# Nanobody mutations against an ABM domain-containing protein

The target is an ABM domain-containing protein from Actinomycetes.

Target sequence: MKVMTEVSAIVEPGQEADLLDGFRRLLAEPRPDGLERTELLRGRDGAWRVQTLWRDQVALDQMRAAPEPPAAPRLFRQVGADPVLEVFRVEASTTDET

Starting nanobody, numbered sequentially along the chain: QVQLQESGGGLVQAGGSLRLSCAASERNFSPVAMGWFRQAPGREREFLAQIELWVPKTYYAESVKDRTTISRDNAKNTVYLEMNNLNADDTGIYFCAAGFSSRPRLKENYDYWGQGTQVTVSS

Here is the predicted structure of the unmutated complex.
């Protein structure tokens, strides 16, 4: 059962370029085991979020047990933002084939 | 099944302090946030404090922030609430809650709740 994490924040206009650059550097690092997809999304009114799809809850728990702080919340804090974290179970998707 | 258990309630003198603790029944329980709420008789549960567990950060209700501390013990997977300078208005049932969202500090965003512990402040 796949799990999605979402980290979101309001980012000041003068810091948006640094956020994007930071995310690109994060993509150049070794991918955590079980990370299937991660995307940086820009919304309205300074809203940004990082959505990450994990293979299962075990993969997410292993990432959380690592000694390094979680990367996505750290990314937002490094540009002065105050991120919110949410975890969702993927109950249905386009890849649900029987 | 995860159960949250509060402890440390009881009778406290006005001007005194309380220290409540909350423990989860399962060792692999890894919520994003834990919080404390209270409910006075005839009123709705009100938010007191929240701690984010992925990246340590605390939030407090304005009405109590000057005398309240939420903290955690990573070794014991336990969250604590300390509150000082108690008065009669602090009487009520105190609930621990845990959730998989750190947004916003409303009761609807918490998925797991304890049974509550009574705190009674006498004058």

Every structure and every effect described here comes from a computed prediction rather than a measurement.

Round 1. The mutation F29→S replaces a binder residue in CDR1 that has no steady contact with the target. The modelled interaction gets stronger, and this design becomes the running best. S29 only grazes target Q57, D61 and R64, but its neighbour S30 gains hydrogen bonds to all three. Backbone hydrogen bonds from binder S30 and P31 to target R64 are lost, as is the packing of binder V55 on target P73. Removing the bulky ring probably lets CDR1 settle differently against this polar helix.

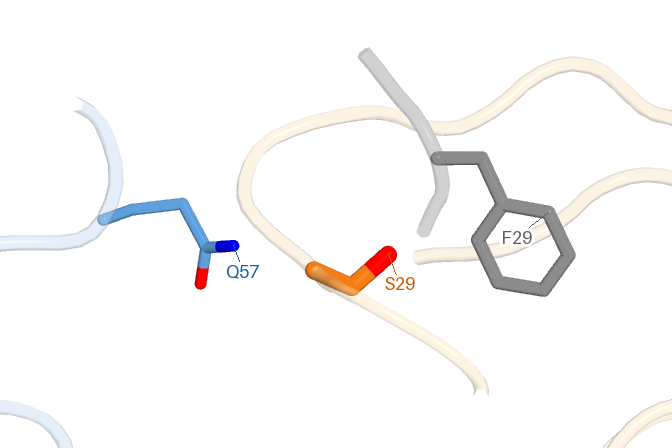
F29→S near target Q57, with the old binder laid onto the new pose; in the close-ups the old side chain is gray, the new one orange and target residues blue. These views use one predicted model apiece and draw its polar contacts as dashes; the discussion ignores those that don't recur across predictions.

Round 2. Binder S101, in CDR3, hydrogen-bonds to target E86 and rests against it. The predicted effect of S101→F is strongly negative, and the serine stays. The variant has no reliable pose from which to read contacts. A rigid, nonpolar ring is plausibly a poor neighbour for the glutamate, and it cannot replace the hydroxyl's hydrogen bond.

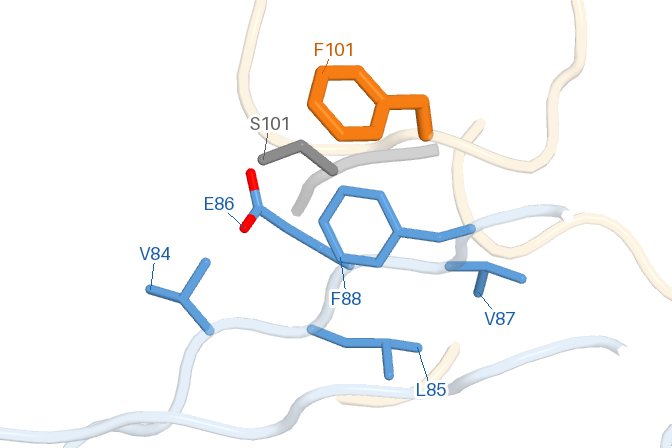
S101→F with target residues V84 through F88.

Round 3. F100→L alters a CDR3 residue that packs against target V87 and pairs with it through a backbone hydrogen bond. The mutation is predicted to be harmless but brings no gain, so it is not kept. L100 loses the packing and retains the hydrogen bond, which suggests that the main chain matters more here than the ring.

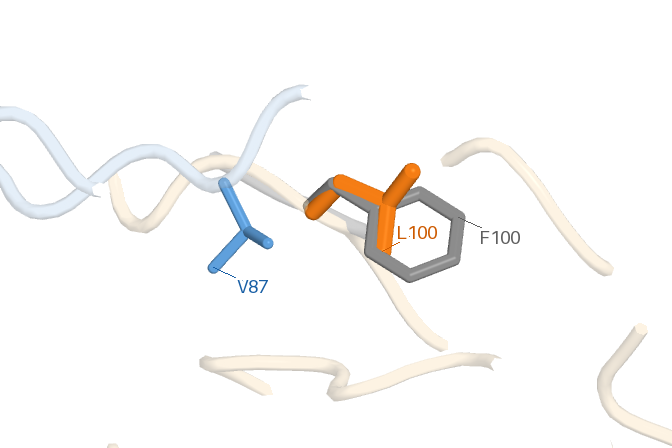
F100→L beside target V87.

Round 4. K57→H and S101→R are made together. Binder K57, in CDR2, forms a salt bridge with target D82 while lying near the like charge of target R77, and binder S101 touches and hydrogen-bonds to target E86. The modelled interaction gets weaker, and neither mutation is retained. H57 lies against R77 without the bridge to D82, while R101 contacts target V84 and E86 and forms a salt bridge with the latter. The new ion pair may fail to repay the lost one, but the two effects cannot be separated.

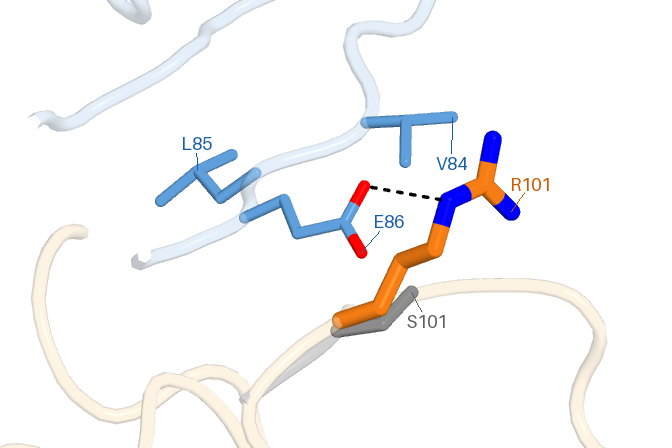
S101→R, one of the round's two mutations, with target V84, L85 and E86.

Round 5. S30→E changes the binder serine that hydrogen-bonds to target Q57, D61 and R64 and also leans on R64. This is predicted to be harmful, and the running best stands. E30 makes a salt bridge and a backbone hydrogen bond with R64, and binder V32 and V55 gain packing on target V87 and P73, respectively. The bonds to Q57 and D61 disappear, however. A small hydroxyl seems to serve this mixed polar patch better than a longer side chain that complements only one of its charges.

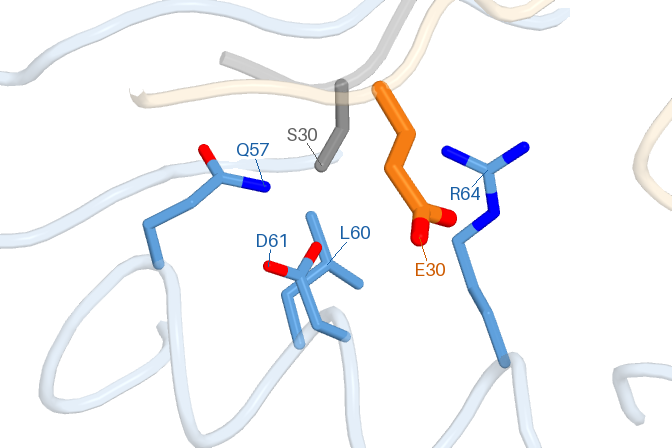
S30→E with target Q57, L60, D61 and R64.

Round 6. This round combines V55→Y and S102→M. Binder V55 sits against target R77, while binder S102 holds the backbone of target L85 through both main-chain pairing and a further hydrogen bond. The modelled interaction gets much weaker, and both mutations are dropped. No dependable pose emerges. Either larger side chain could crowd the interface, and this pair alone cannot show which is responsible.

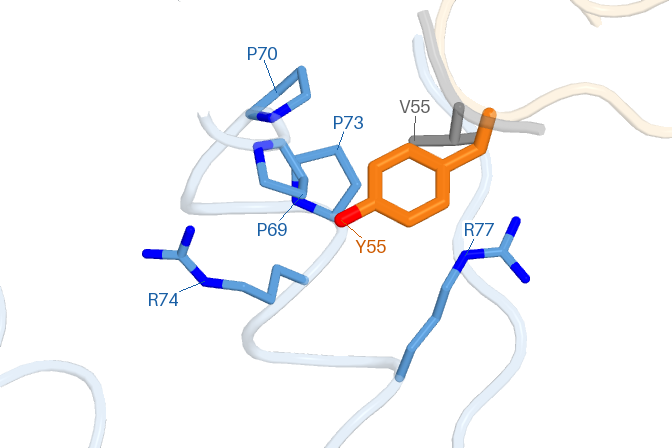
V55→Y, one of the round's two mutations, with target P69, P70, P73, R74 and R77.

Round 7. Two CDR3 mutations come together, F100→R and R105→G. Binder F100 has its packing and backbone bond with target V87, whereas binder R105 makes no lasting target contact. The predicted effect is positive, and both enter the running best. R100 keeps only the backbone bond, and G105 remains out of contact, so the contacts do not explain the gain. A shift in the loop's flexibility or charge distribution is possible, but neither mutation can be credited individually.

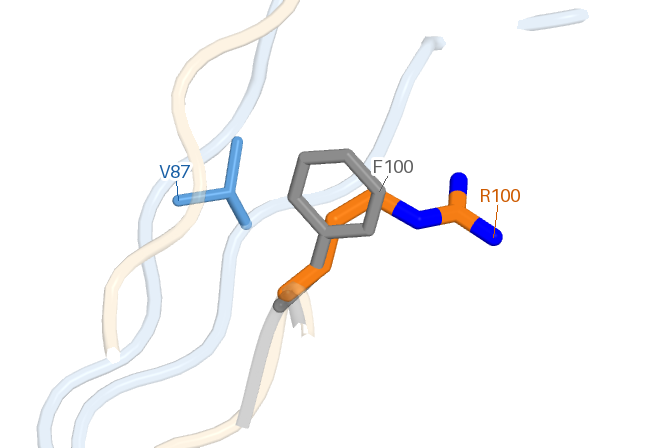
F100→R, one of the round's two mutations, beside target V87.

Round 8. S30→R returns to the binder serine that bonds to target Q57, D61 and R64. The modelled interaction weakens, so S30 remains. R30 makes only a backbone hydrogen bond to R64. Since both glutamate and arginine lose the network, the likely requirement is a short polar side chain rather than a particular charge.

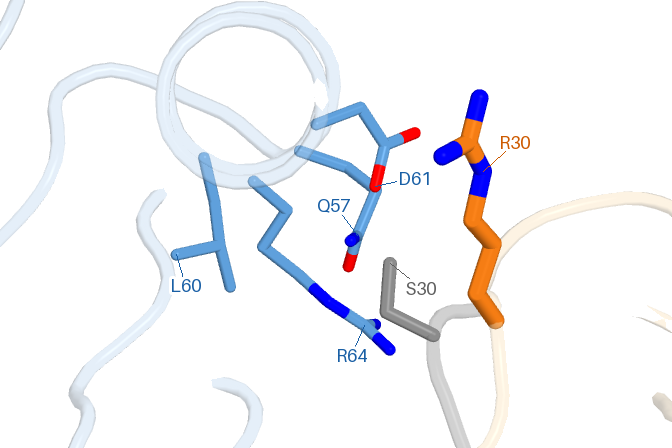
S30→R with target Q57, L60, D61 and R64.

Round 9. S102→L replaces a binder residue that now packs on target L85 as well as hydrogen-bonding to its backbone. The mutation is predicted to be very harmful and is discarded. The binder can no longer be placed with confidence. Although leucine might seem a natural partner for L85, two closely paired backbones probably leave little room for it, and it has no hydroxyl to offer.

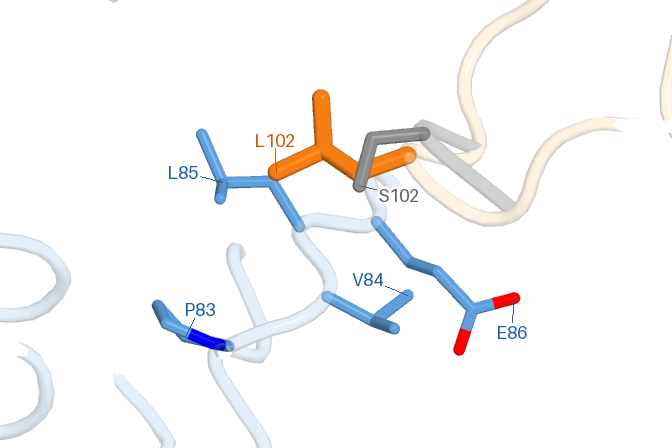
S102→L with target P83, V84, L85 and E86, the variant laid onto the earlier design's pose.

Round 10. K57→N changes the binder lysine that forms the salt bridge to target D82. The predicted effect is negative, and the lysine is kept. N57 only brushes target R77 and D82. Both asparagine here and histidine in round 4 give up the bridge, suggesting that the site needs the reach and positive charge that lysine provides.

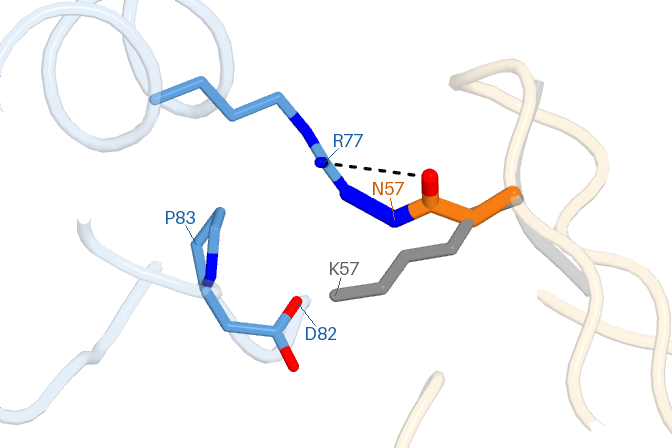
K57→N with target R77, D82 and P83.

Round 11. S101→I and S102→R alter adjacent binder serines, the first resting on target E86 and the second packed on and bonded to target L85. The modelled interaction becomes far weaker, leaving the running best unchanged. The prediction yields no trustworthy pose. Added bulk along the paired backbones is a plausible cause. Given round 9, the change at 102 might suffice, but the contribution of I101 is unknown.

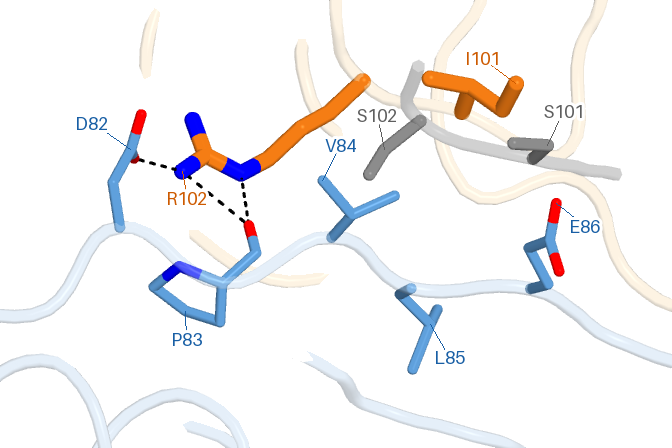
S101→I and S102→R with target residues D82 through E86.

Round 12. Binder R100 contacts the target only through its backbone bond to V87. With R100→K, the modelled interaction is essentially unchanged, and arginine stays. K100 makes the same bond. All four residues seen at this position preserve it, as would be expected of a main-chain contact that depends little on the side chain.

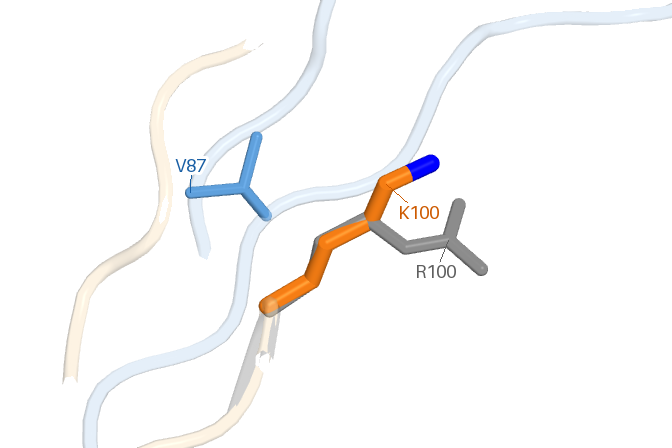
R100→K beside target V87.

Round 13. E52→S shortens and neutralizes a binder residue in CDR2 that makes only glancing contact with target L85. The mutation is predicted to be harmful and is not adopted. S52 has no steady target contact, and binder S30 loses its hydrogen bond to target R64. The effect therefore looks indirect, with the acidic group perhaps helping to organize the binder's loops.

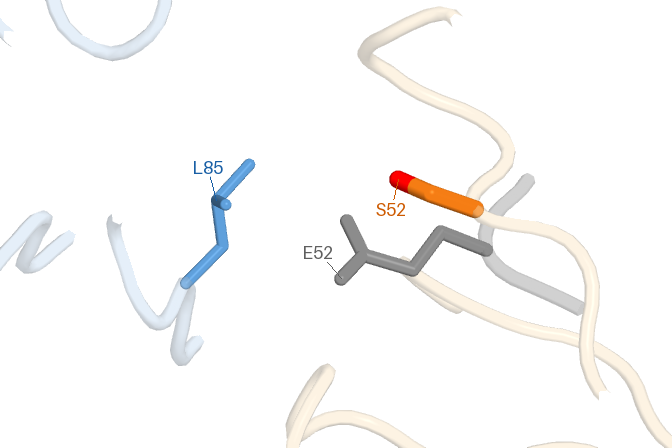
E52→S near target L85.

Round 14. P31→I replaces a CDR1 proline that lightly touches target R64. This is predicted to be helpful, and I31 joins the running best. The isoleucine has no steady target contact, but its neighbours rearrange. Binder N28 gains a hydrogen bond to target Q57, and binder S29 gains packing on target L60 and a backbone hydrogen bond to target D61. In exchange, binder S30 loses its bonds to D61 and R64, and binder W54 stops packing on target T5. Releasing proline's backbone constraint may let the loop fit the helix better.

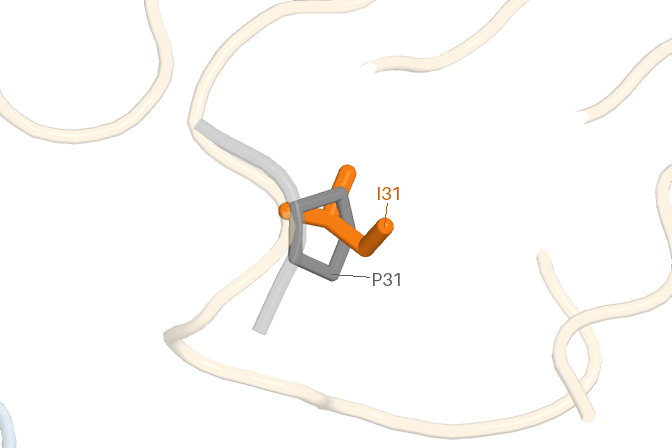
P31→I, with no target residue close enough to be drawn.

Round 15. E52→D shortens a binder side chain that by now has no steady contact with the target. The predicted effect is neutral, and E52 is retained. D52 also stays out of contact, while binder P56 gains packing on target R77 and binder N28 loses its bond to target Q57. Set beside round 13, this hints that the negative charge matters more than the length, although the two mutations are made in different backgrounds.

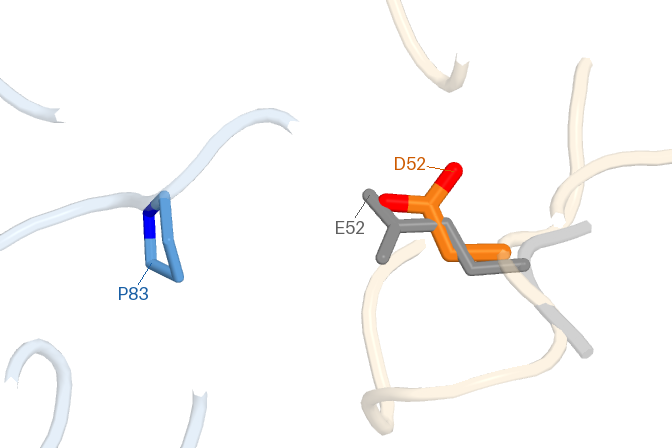
E52→D near target P83.

Round 16. W54→E replaces the CDR2 tryptophan that packs against target L60, M63, R64, P70 and L85. The modelled interaction weakens sharply, and the tryptophan stays. E54 forms a salt bridge with R64 and lies against it, but loses the other four partners. Binder S29 and S101 gain hydrogen bonds to target R64 and E86, respectively, while binder N28 loses its bond to target Q57 and S29 its packing on target L60. The new polar contacts apparently cannot replace a broad ring covering a mostly hydrophobic patch.

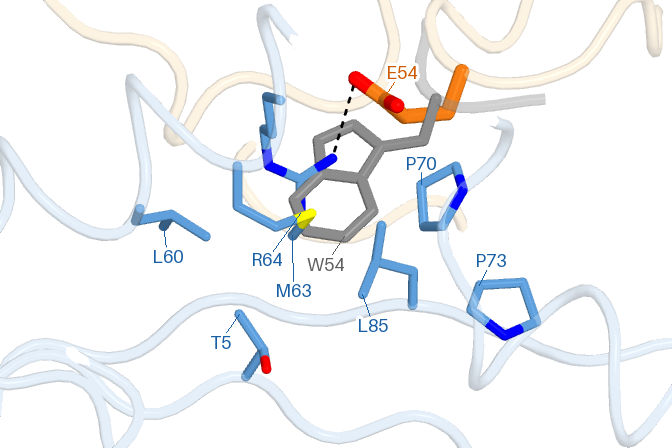
W54→E with target T5, L60, M63, R64, P70, P73 and L85.

Round 17. S102→H changes the binder serine that packs on target L85 and bonds to its backbone. The predicted effect is severely negative, and S102 is kept. No convincing pose is found. Histidine can form hydrogen bonds yet fares as poorly as leucine, so size is the likely obstacle. The paired mutations that put methionine or arginine here fit the same reading.

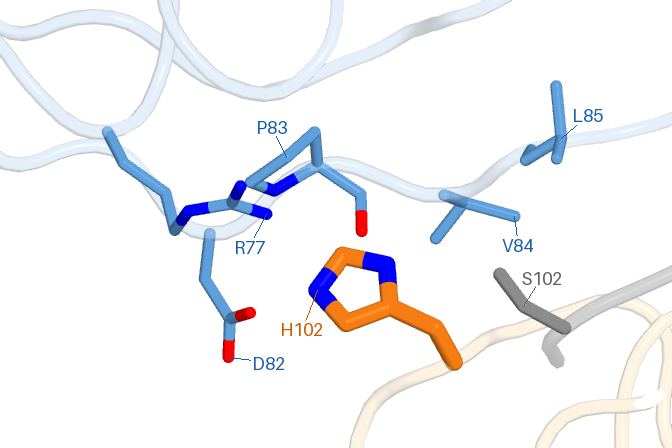
S102→H with target R77, D82, P83, V84 and L85.

The best design overall is the one from round 14, carrying F29→S, P31→I, F100→R and R105→G. Its modelled interaction is much stronger than that of the starting nanobody, though the predicted interface is only moderately confident.

Final sequence: QVQLQESGGGLVQAGGSLRLSCAASERNSSIVAMGWFRQAPGREREFLAQIELWVPKTYYAESVKDRTTISRDNAKNTVYLEMNNLNADDTGIYFCAAGRSSRPGLKENYDYWGQGTQVTVSS

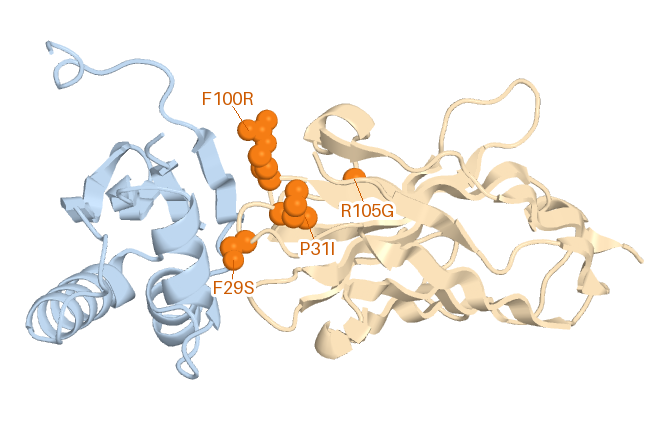
The whole final complex, with the target in pale blue, the binder in pale orange and the side chains that differ from the start as orange spheres.

Against this target, the predictions favor a CDR3 that pairs its backbone with the target strand at L85 and V87. Binder position 102 calls for a small residue, with serine preferred to every replacement tried. Serine also suits binder position 101 beside target E86, while position 100 tolerates varied side chains. Binder R103, never mutated, adds a salt bridge to E86 and packing on target V84.

In CDR2, the predictions favor a large aromatic at 54 to cover target L60, M63, P70 and L85, a lysine at 57 to reach target D82, and tentatively an acidic residue at 52. In CDR1, they favor serines at 29 and 30 against the helix bearing target Q57, D61 and R64, with isoleucine in place of proline at 31. The changes to avoid are added bulk at 102, an aromatic ring at 101, long charged side chains at 30, and giving up the tryptophan's packing or the serine's hydrogen bonds for a single salt bridge.